Interviewer: A tryptophan lies exposed on one helix of this target, a TorD family molecular chaperone from Gammaproteobacteria. Our binder is a 70-residue minibinder.

The target sequence: MVAIFPLSNIDVISLFEGREVMHAPPWGSVYLDKEEVIFGDSTLRYRAFLVKQGITLDTGMREPEDQIGLILMAMSQLVENNKDIEEVKTLLREHLFPWCYRYFDLFEQHAESKSYQLLAQIARRWCQSLQQELDITAPKWPLYRYA

The starting binder: QRRVGNASEAAIVDRLLAILRRFRFRASKKRPELSPRARSLARRFDRLVDVVDVVVDLAAREPDEEDDDD

Folding the sequences together gives this model.
């Protein structure tokens, strides 16, 4: 299954390239790589994992695949394809859980709406519950995005 | 440190929700039987999408009421 829900290339690129102040960027490489940029080394490692799994995320835009929504889409594709649970666990352990809790913290801290603060809390609990159910211990790598 | 307004995070959340809605597992009714573990994960995913959907609807209604301050 390829990704079939891209935003327009122009809209996504403008969103990413026009941001001067974004407290909670939703891309893994911003947290995992020293340079705090999209398309960092961790993005490339994630792309290699996706290729190995036969997953194609056709976004139709220059959005990196390690955007949290696209990672969740890749998880759903692994599940739909009945892949070995170890592949789902590898995706979560190596490409989501090392950084997503910092992302949820920053999102919650800077959300101006109580509903979006609640959304961050729900997403955090969802990830924690899933991590516990699958018995995943994520690496505690240094993170480079701070409050 | 400057604060980014809620609108840019809202746009990213809306994109996330649009992605998640397209991958609900309800369209897999003609699929071969998923393993018990895969079925459990699919249910967790679908419930997340449902909850996010509700919360985004709530967010769309709240900021105007606070500005009116009755």
């Amino acid at each position: 299954m390829v990704a079939i829900f891209p935003l327009s290339n122009i809209d996504v690129i403008s969103l990413f390239e026009g941001r001067e102040v974004m407290h909670a960027p939703p891309w893994g490489s911003v947290y995992l790589d020293k340079e705090e940029v999209i398309f960092g080394d961790s993005t490339l490692r994630y792309r290699a994992f996706l290729v190995k799994q036969g997953i194609t995320l056709d976004t139709g835009m220059r959005e990196p695949e390690d955007q949290i929504g696209l990672i969740l889409m890749a998880m759903s594709q692994l599940v739909e394809n009945n892949k070995d649970i170890e592949e789902v666990k590898t995706l979560l352990r190596e490409h989501l859980f090392p950084w997503c809790y910092r992302y949820f913290d920053l999102f919650e801290q800077h959300a101006e709406s109580k509903s979006y603060q609640l959304l961050a809390q729900i997403a955090r609990r969802w990830c924690q519950s899933l991590q516990q159910e699958l018995d995943i211990t994520a690496p505690k790598w240094p993170l480079y995005r701070y409050a | 440190q400057r604060r980014v307004g809620n609108a840019s995070e809202a746009a990213i959340v809306d994109r996330l929700l649009a992605i998640l809605r397209r991958f609900r597992f309800r369209a897999s009714k003609k699929r071969p039987e998923l393993s018990p573990r895969a079925r459990s994960l699919a249910r967790r995913f679908d419930r997340l999408v449902d909850v996010v959907d509700v919360v985004v609807d709530l967010a769309a209604r709240e900021p105007d009421e606070e500005d009116d301050d009755d």

How do they meet?

Designer: That tryptophan, the target's W126, borders a largely hydrophobic surface covered by two binder helices. Structures and binding outcomes here are all computed, and none is measured. Each design is compared with the reference, the best so far.

Interviewer: What does E9→H + L58→P do to the starting binder?

Designer: It is predicted to weaken binding. E9 lies against the target's F107, while L58 only grazes its S115. The new complex cannot be placed reliably, but proline may disrupt the binder's second helix.

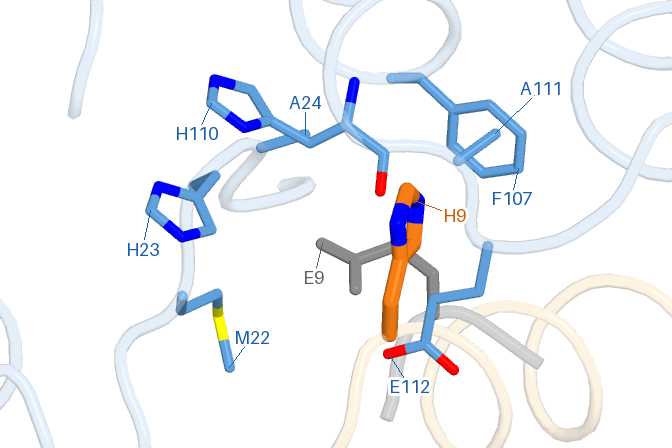
E9→H near target F107 and E112, with old side chains gray, new ones orange and target residues blue. The close-ups each come from a single predicted structure, whose polar contacts are dashed; some don't hold up in repeat predictions, and the text doesn't count them.

Interviewer: And V13→S + A59→Y?

Designer: Predicted affinity decreases sharply. V13 nestles among the target's F107, Y116 and L119, and A59 touches Y116. The new arrangement is uncertain; serine probably suits that greasy patch poorly, and tyrosine may crowd it.

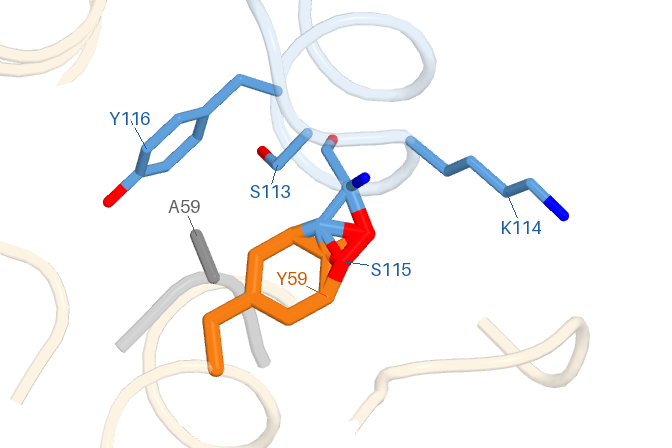
A59→Y beside target S115 and Y116.

Interviewer: How about R15→F + R22→E?

Designer: The calculation strongly disfavors it and leaves the binder's placement unclear. R15 meets the target's M61 and forms a salt bridge with E63, which phenylalanine cannot make. R22 has no stable partner, though reversing its charge could also matter.

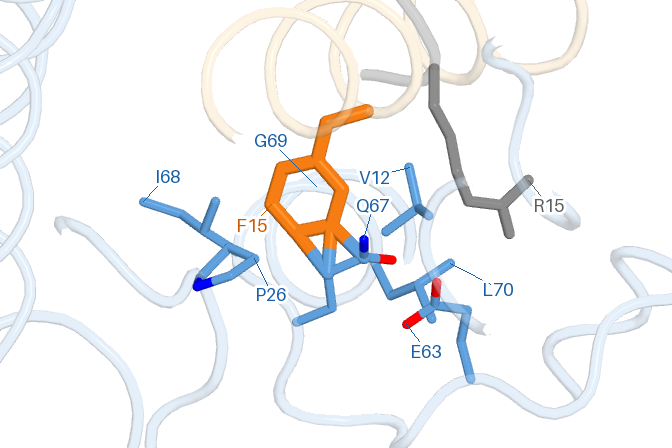
R15→F near target E63 and Q67.

Interviewer: What of L48→A + V51→F?

Designer: That is predicted to weaken binding greatly. L48 covers the target's W126, and V51 its I122. No dependable model emerges, but alanine may leave a gap where phenylalanine adds unwelcome bulk.

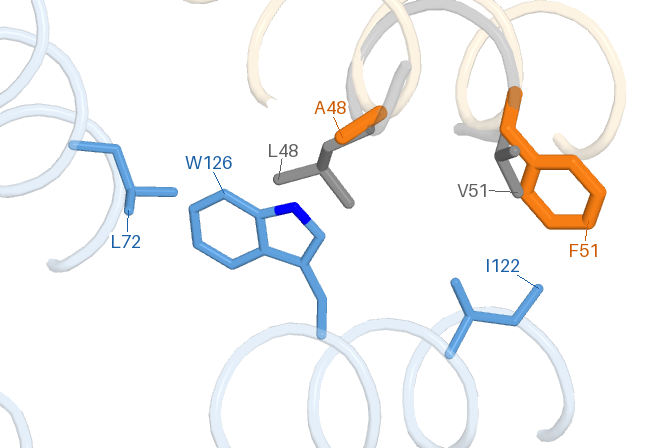
L48→A + V51→F beside target W126 and I122.

Interviewer: Take F23→Y + R31→N + R44→D.

Designer: Predicted affinity decreases steeply, and the fit becomes uncertain. F23 touches the target's M73, R31 pairs with its E80, and R44 with its E133. Aspartate facing E133 would replace attraction with repulsion, one plausible cause among these swaps.

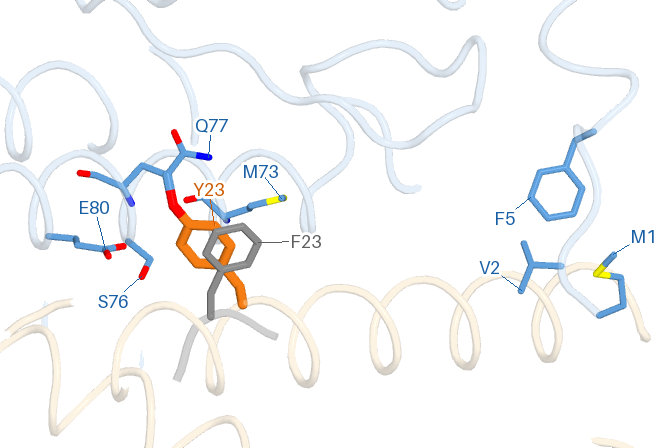
F23→Y near target M73, S76 and Q77.

Interviewer: What about E9→F + S35→A?

Designer: It is disfavored by the calculation, with no trustworthy geometry. Phenylalanine puts a bulky ring where E9 meets the target's F107, while alanine removes a hydroxyl that hydrogen-bonds to its N82. Either could hurt.

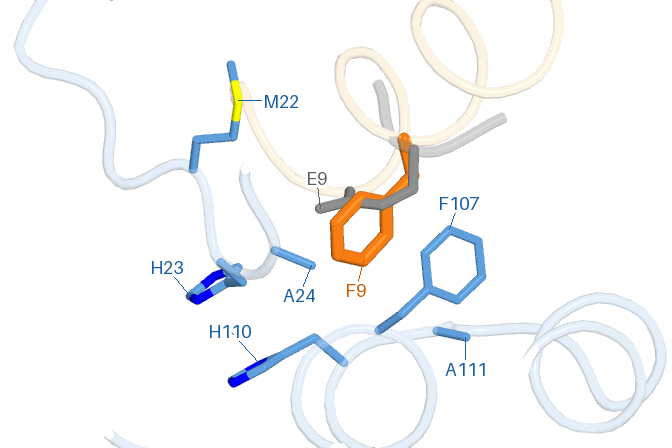
E9→F near target F107 and H110.

Interviewer: And R31→Q + L48→S?

Designer: Binding is predicted to weaken greatly. Glutamine lacks the charge for the target's E80, and serine offers its W126 little nonpolar surface. The new contacts are unknown, but both designs that shrink L48 fare badly, suggesting its bulk matters.

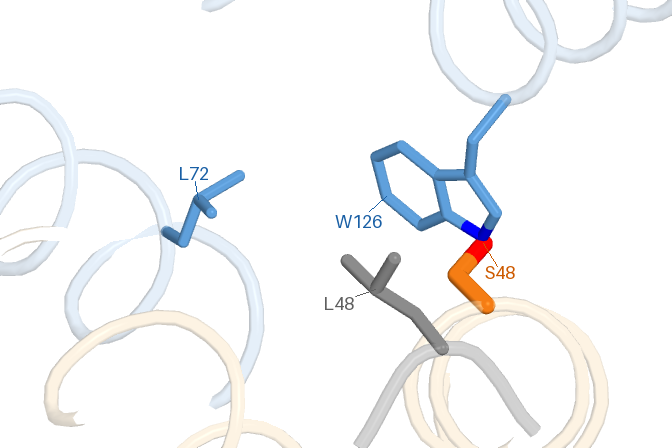
L48→S, laid onto the earlier design's pose, beside target L72 and W126.

Interviewer: How does G5→R + N6→Y + R15→F fare?

Designer: Predicted affinity decreases. G5 has no regular partner, N6 hydrogen-bonds to the backbone of the target's E112, and R15 pairs with its E63. The complex is unresolved, although losing that salt bridge again is a reasonable suspect.

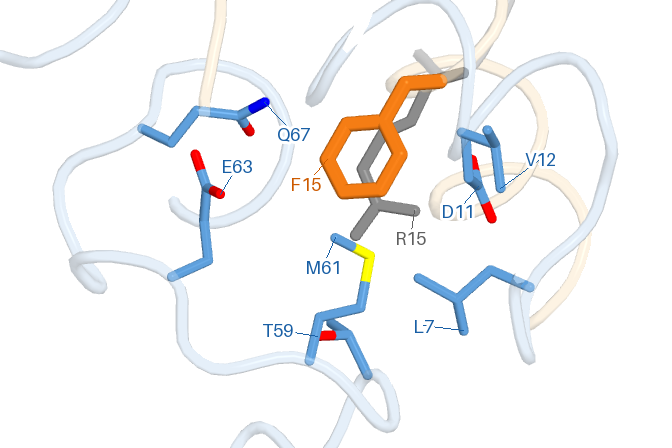
R15→F near target T59, M61 and E63.

Interviewer: What happens with R31→Y + S40→R?

Designer: The calculation strongly disfavors it. The swaps remove R31's charge beside the target's E80 and S40's hydroxyl beside its E133. Arginine might seem suited to E133, but no credible placement emerges, and the old contacts leave the size of the drop unexplained.

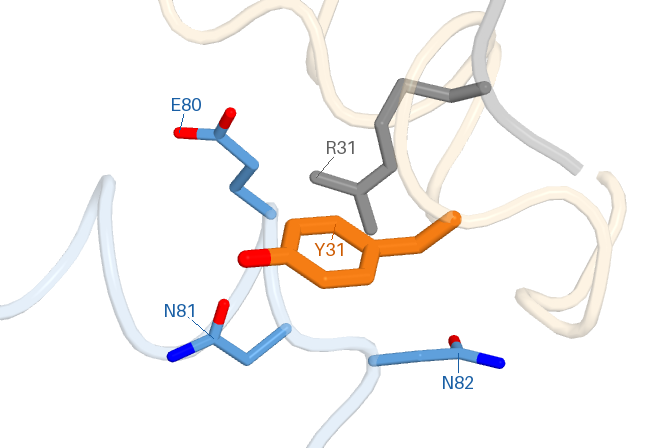
R31→Y, laid onto the earlier design's pose, near target E80 and N82.

Interviewer: And R44→Y + A59→N?

Designer: It is predicted to weaken binding markedly. R44 reaches along the target's W126, S129 and L130 to E133, and tyrosine cannot supply its charge. Asparagine adds polarity against the target's Y116. Both explanations are tentative without a reliable structure.

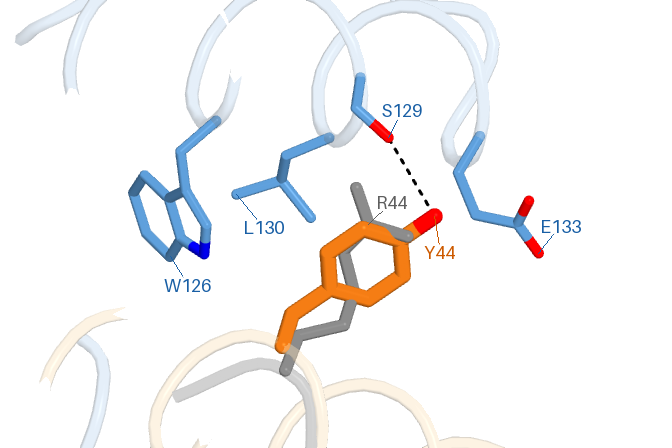
R44→Y among target W126, S129, L130 and E133.

Interviewer: What about R31→Y + A42→H + R44→K?

Designer: Predicted affinity is about unchanged, so the reference stays. Lysine preserves the salt bridge to the target's E133 and hydrogen bonds to W126 and S129. H42 merely skims the target's V79. Y31 leaves E80, but the binder's K30 moves against it, so R31 appears replaceable here.

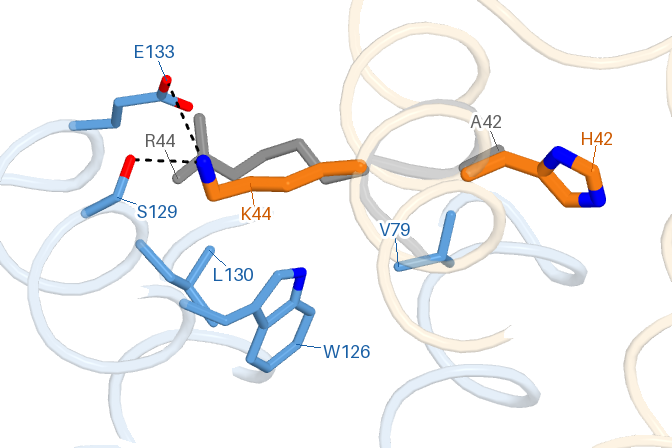
R44→K + A42→H near target V79, W126 and E133.

Interviewer: Take N6→Y + A7→F + E9→Q.

Designer: This is predicted to strengthen binding and becomes the reference. Y6 gives up the hydrogen bond to the target's E112, while F7 finds a hydrophobic partner in L15. Q9 keeps F107, adds A111 and Y116, and hydrogen-bonds with E112. A neutral amide may suit that acidic neighbor better than glutamate, though the swaps share the credit.

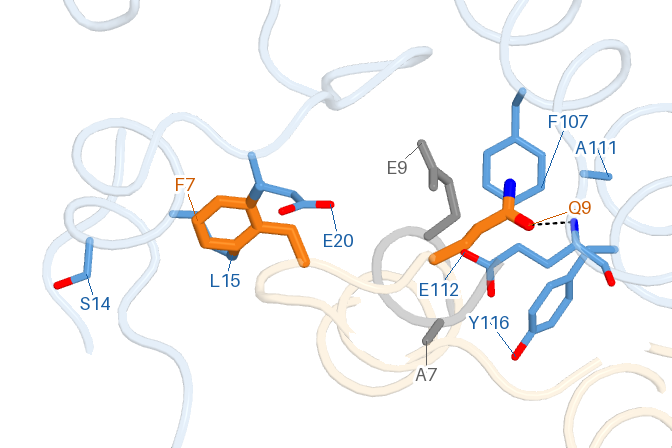
E9→Q + A7→F near target L15, F107, E112 and Y116.

Interviewer: From there, R3→N + V13→L + R31→K?

Designer: Predicted affinity decreases. Position 3 stays unengaged, and K31 loses arginine's hydrogen bond to the backbone of the target's E80. L13 meets the same F107, Y116 and L119 as valine, perhaps less comfortably; the contacts alone don't settle it.

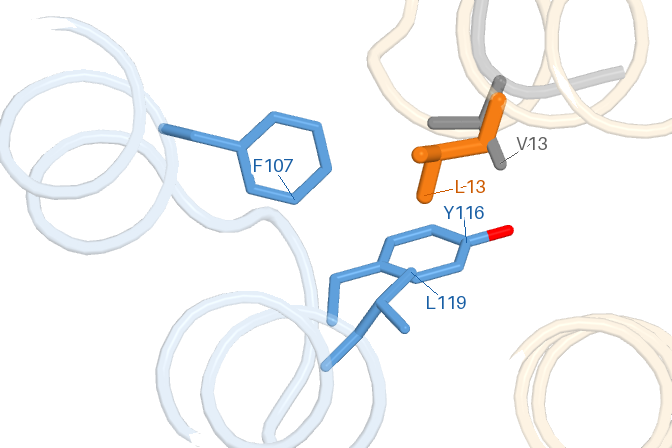
V13→L among target F107, Y116 and L119.

Interviewer: And I12→Q + A38→N?

Designer: The calculation favors it, making it the reference. Q12 exchanges isoleucine's firm contact with the target's M22 for light touches nearby. N38 reaches further than alanine, resting against the target's V79 and hydrogen-bonding to N82 and the K83 backbone. Its amide plausibly suits that polar loop.

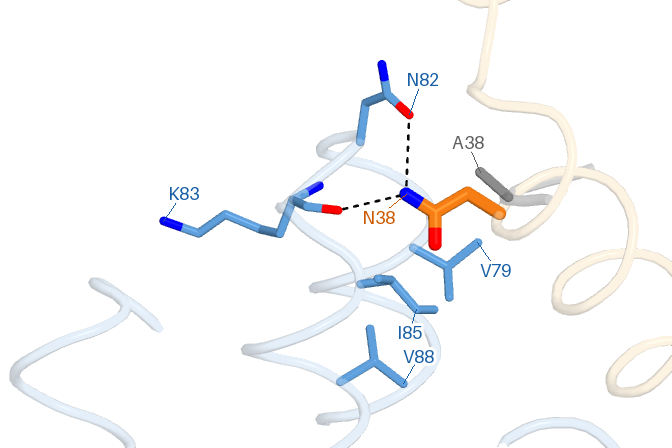
A38→N beside target V79, N82 and K83.

Interviewer: What does Q12→P + E33→V do?

Designer: It is predicted to weaken binding substantially. P12 contacts the target's M22 and P26, but the binder shifts, and Q9 loses its hydrogen bonds to the F107 and E112 backbones. Position 33 also loses its backbone bond to the target's N82. Proline may distort the first helix.

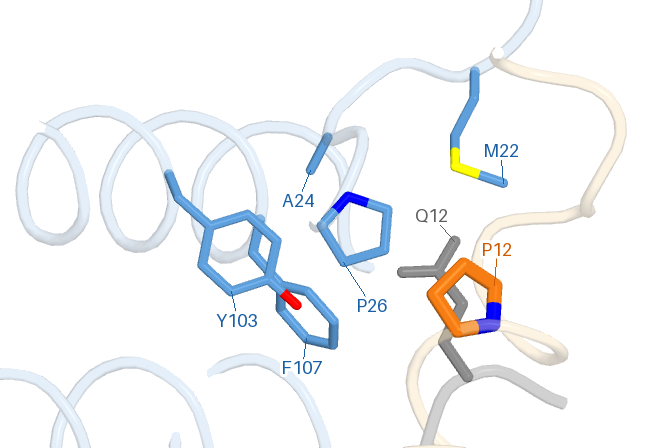
Q12→P near target M22, P26 and F107.

Interviewer: How about F7→D + R37→K?

Designer: Predicted affinity holds about level, and neither swap is kept. D7 abandons the target's L15 and M22, while K37 leans on I85 as arginine does. The binder's Q12 gains a hydrogen bond to the target's Y103, perhaps compensating. F7 seems dispensable here.

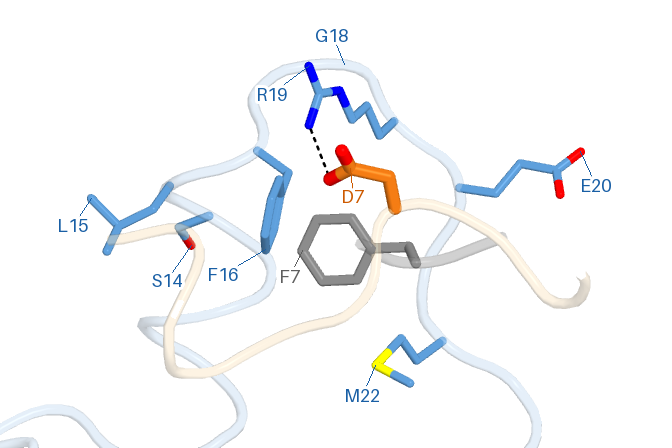
F7→D near target L15, E20 and M22.

Interviewer: And F25→K + L34→F?

Designer: That is disfavored by the calculation. F25 covers the target's S76, V79 and E80, and L34 touches N82; neither replacement holds a lasting contact. The binder's E33 and S35 also lose backbone bonds to N82, suggesting the connecting loop loosens.

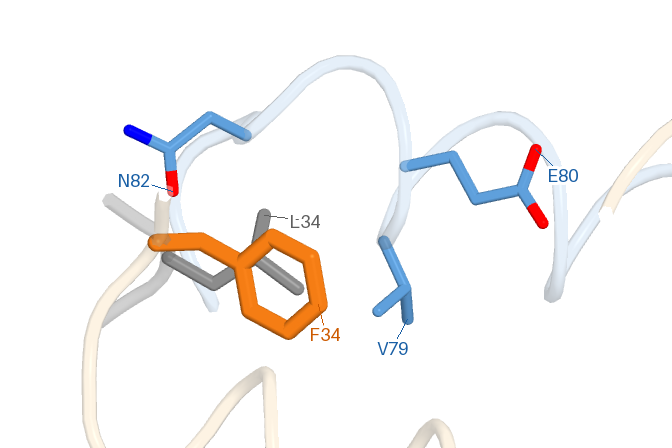
L34→F near target V79, E80 and N82.

Interviewer: What about G5→R + F23→G?

Designer: Predicted affinity increases, and this becomes the reference. R5 only brushes the target's E20, and G23 largely relinquishes M73. However, the binder's R22 now lies against M73 and hydrogen-bonds to the D58 backbone, while its A27 reaches E80. Removing the ring may let the helix settle differently, though neither swap is isolated.

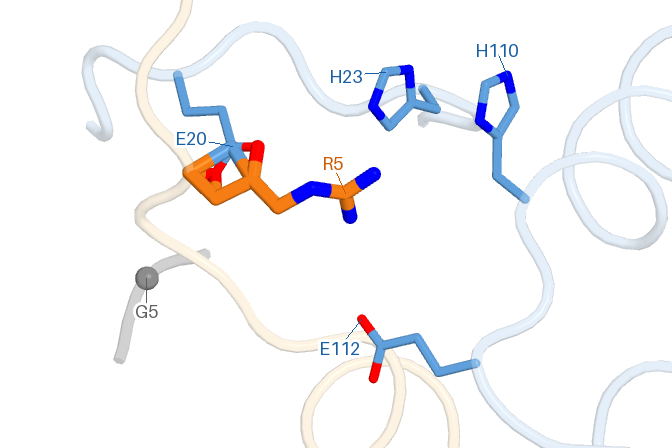
G5→R, with the old binder laid onto the new pose, near target E20 and E112.

Interviewer: And R44→K + F45→W?

Designer: It is predicted to weaken binding. K44 retains arginine's polar links, and W45 meets the target's L72, M75 and S76 as phenylalanine does. The binder's A27 and L34 lose E80, although F25 gains S76 and V79. Since lysine appears tolerated earlier, the larger ring may be nudging the binder, but that is an inference.

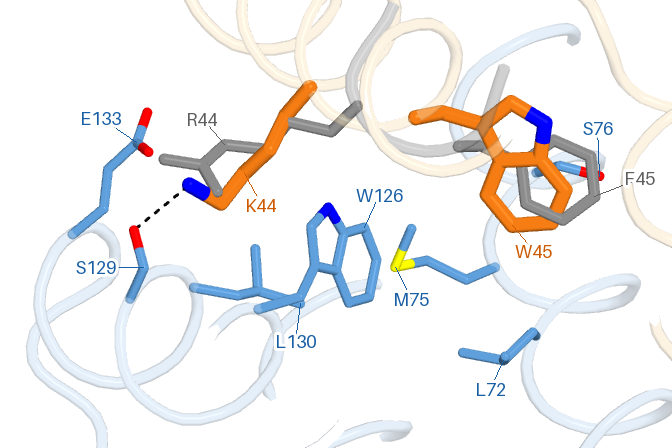
R44→K + F45→W near target L72, M75, W126 and E133.

Interviewer: Which design is best overall?

Designer: The one carrying G5→R + N6→Y + A7→F + E9→Q + I12→Q + F23→G + A38→N. The calculation strongly favors it over the start, and its interface is modelled with confidence.

Its sequence: QRRVRYFSQAAQVDRLLAILRRGRFRASKKRPELSPRNRSLARRFDRLVDVVDVVVDLAAREPDEEDDDD

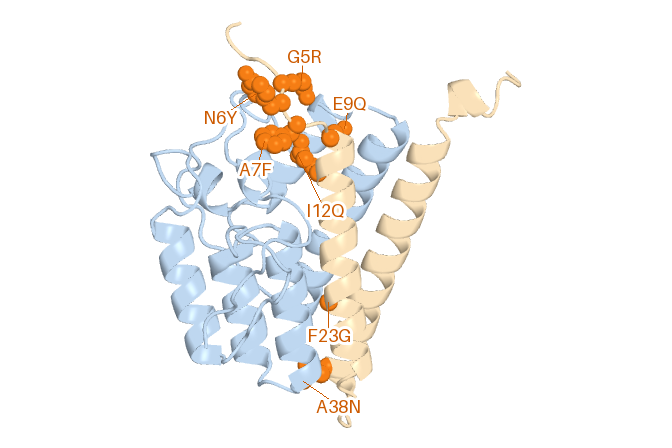
The final complex, with the target pale blue, the binder pale orange and side chains differing from the start as orange spheres.

Interviewer: What does this target want from a binder?

Designer: The predictions favor a hydrophobic middle of well-matched side chains: binder V13 against target F107, Y116 and L119, I19 against L70 and M73, F45 against L72 and M75, L48 against W126, and V51 against I122. Around it they favor positive charge at binder positions 15 and 44, facing target E63 and E133, and amides at 9 and 38 that hydrogen-bond to target loops. Small residues suit 23 and 59.

Because the swaps come in groups, individual lessons are provisional. Still, the predictions argue against putting proline in the helices, shrinking L48, removing those positive charges, or enlarging side chains that already fit.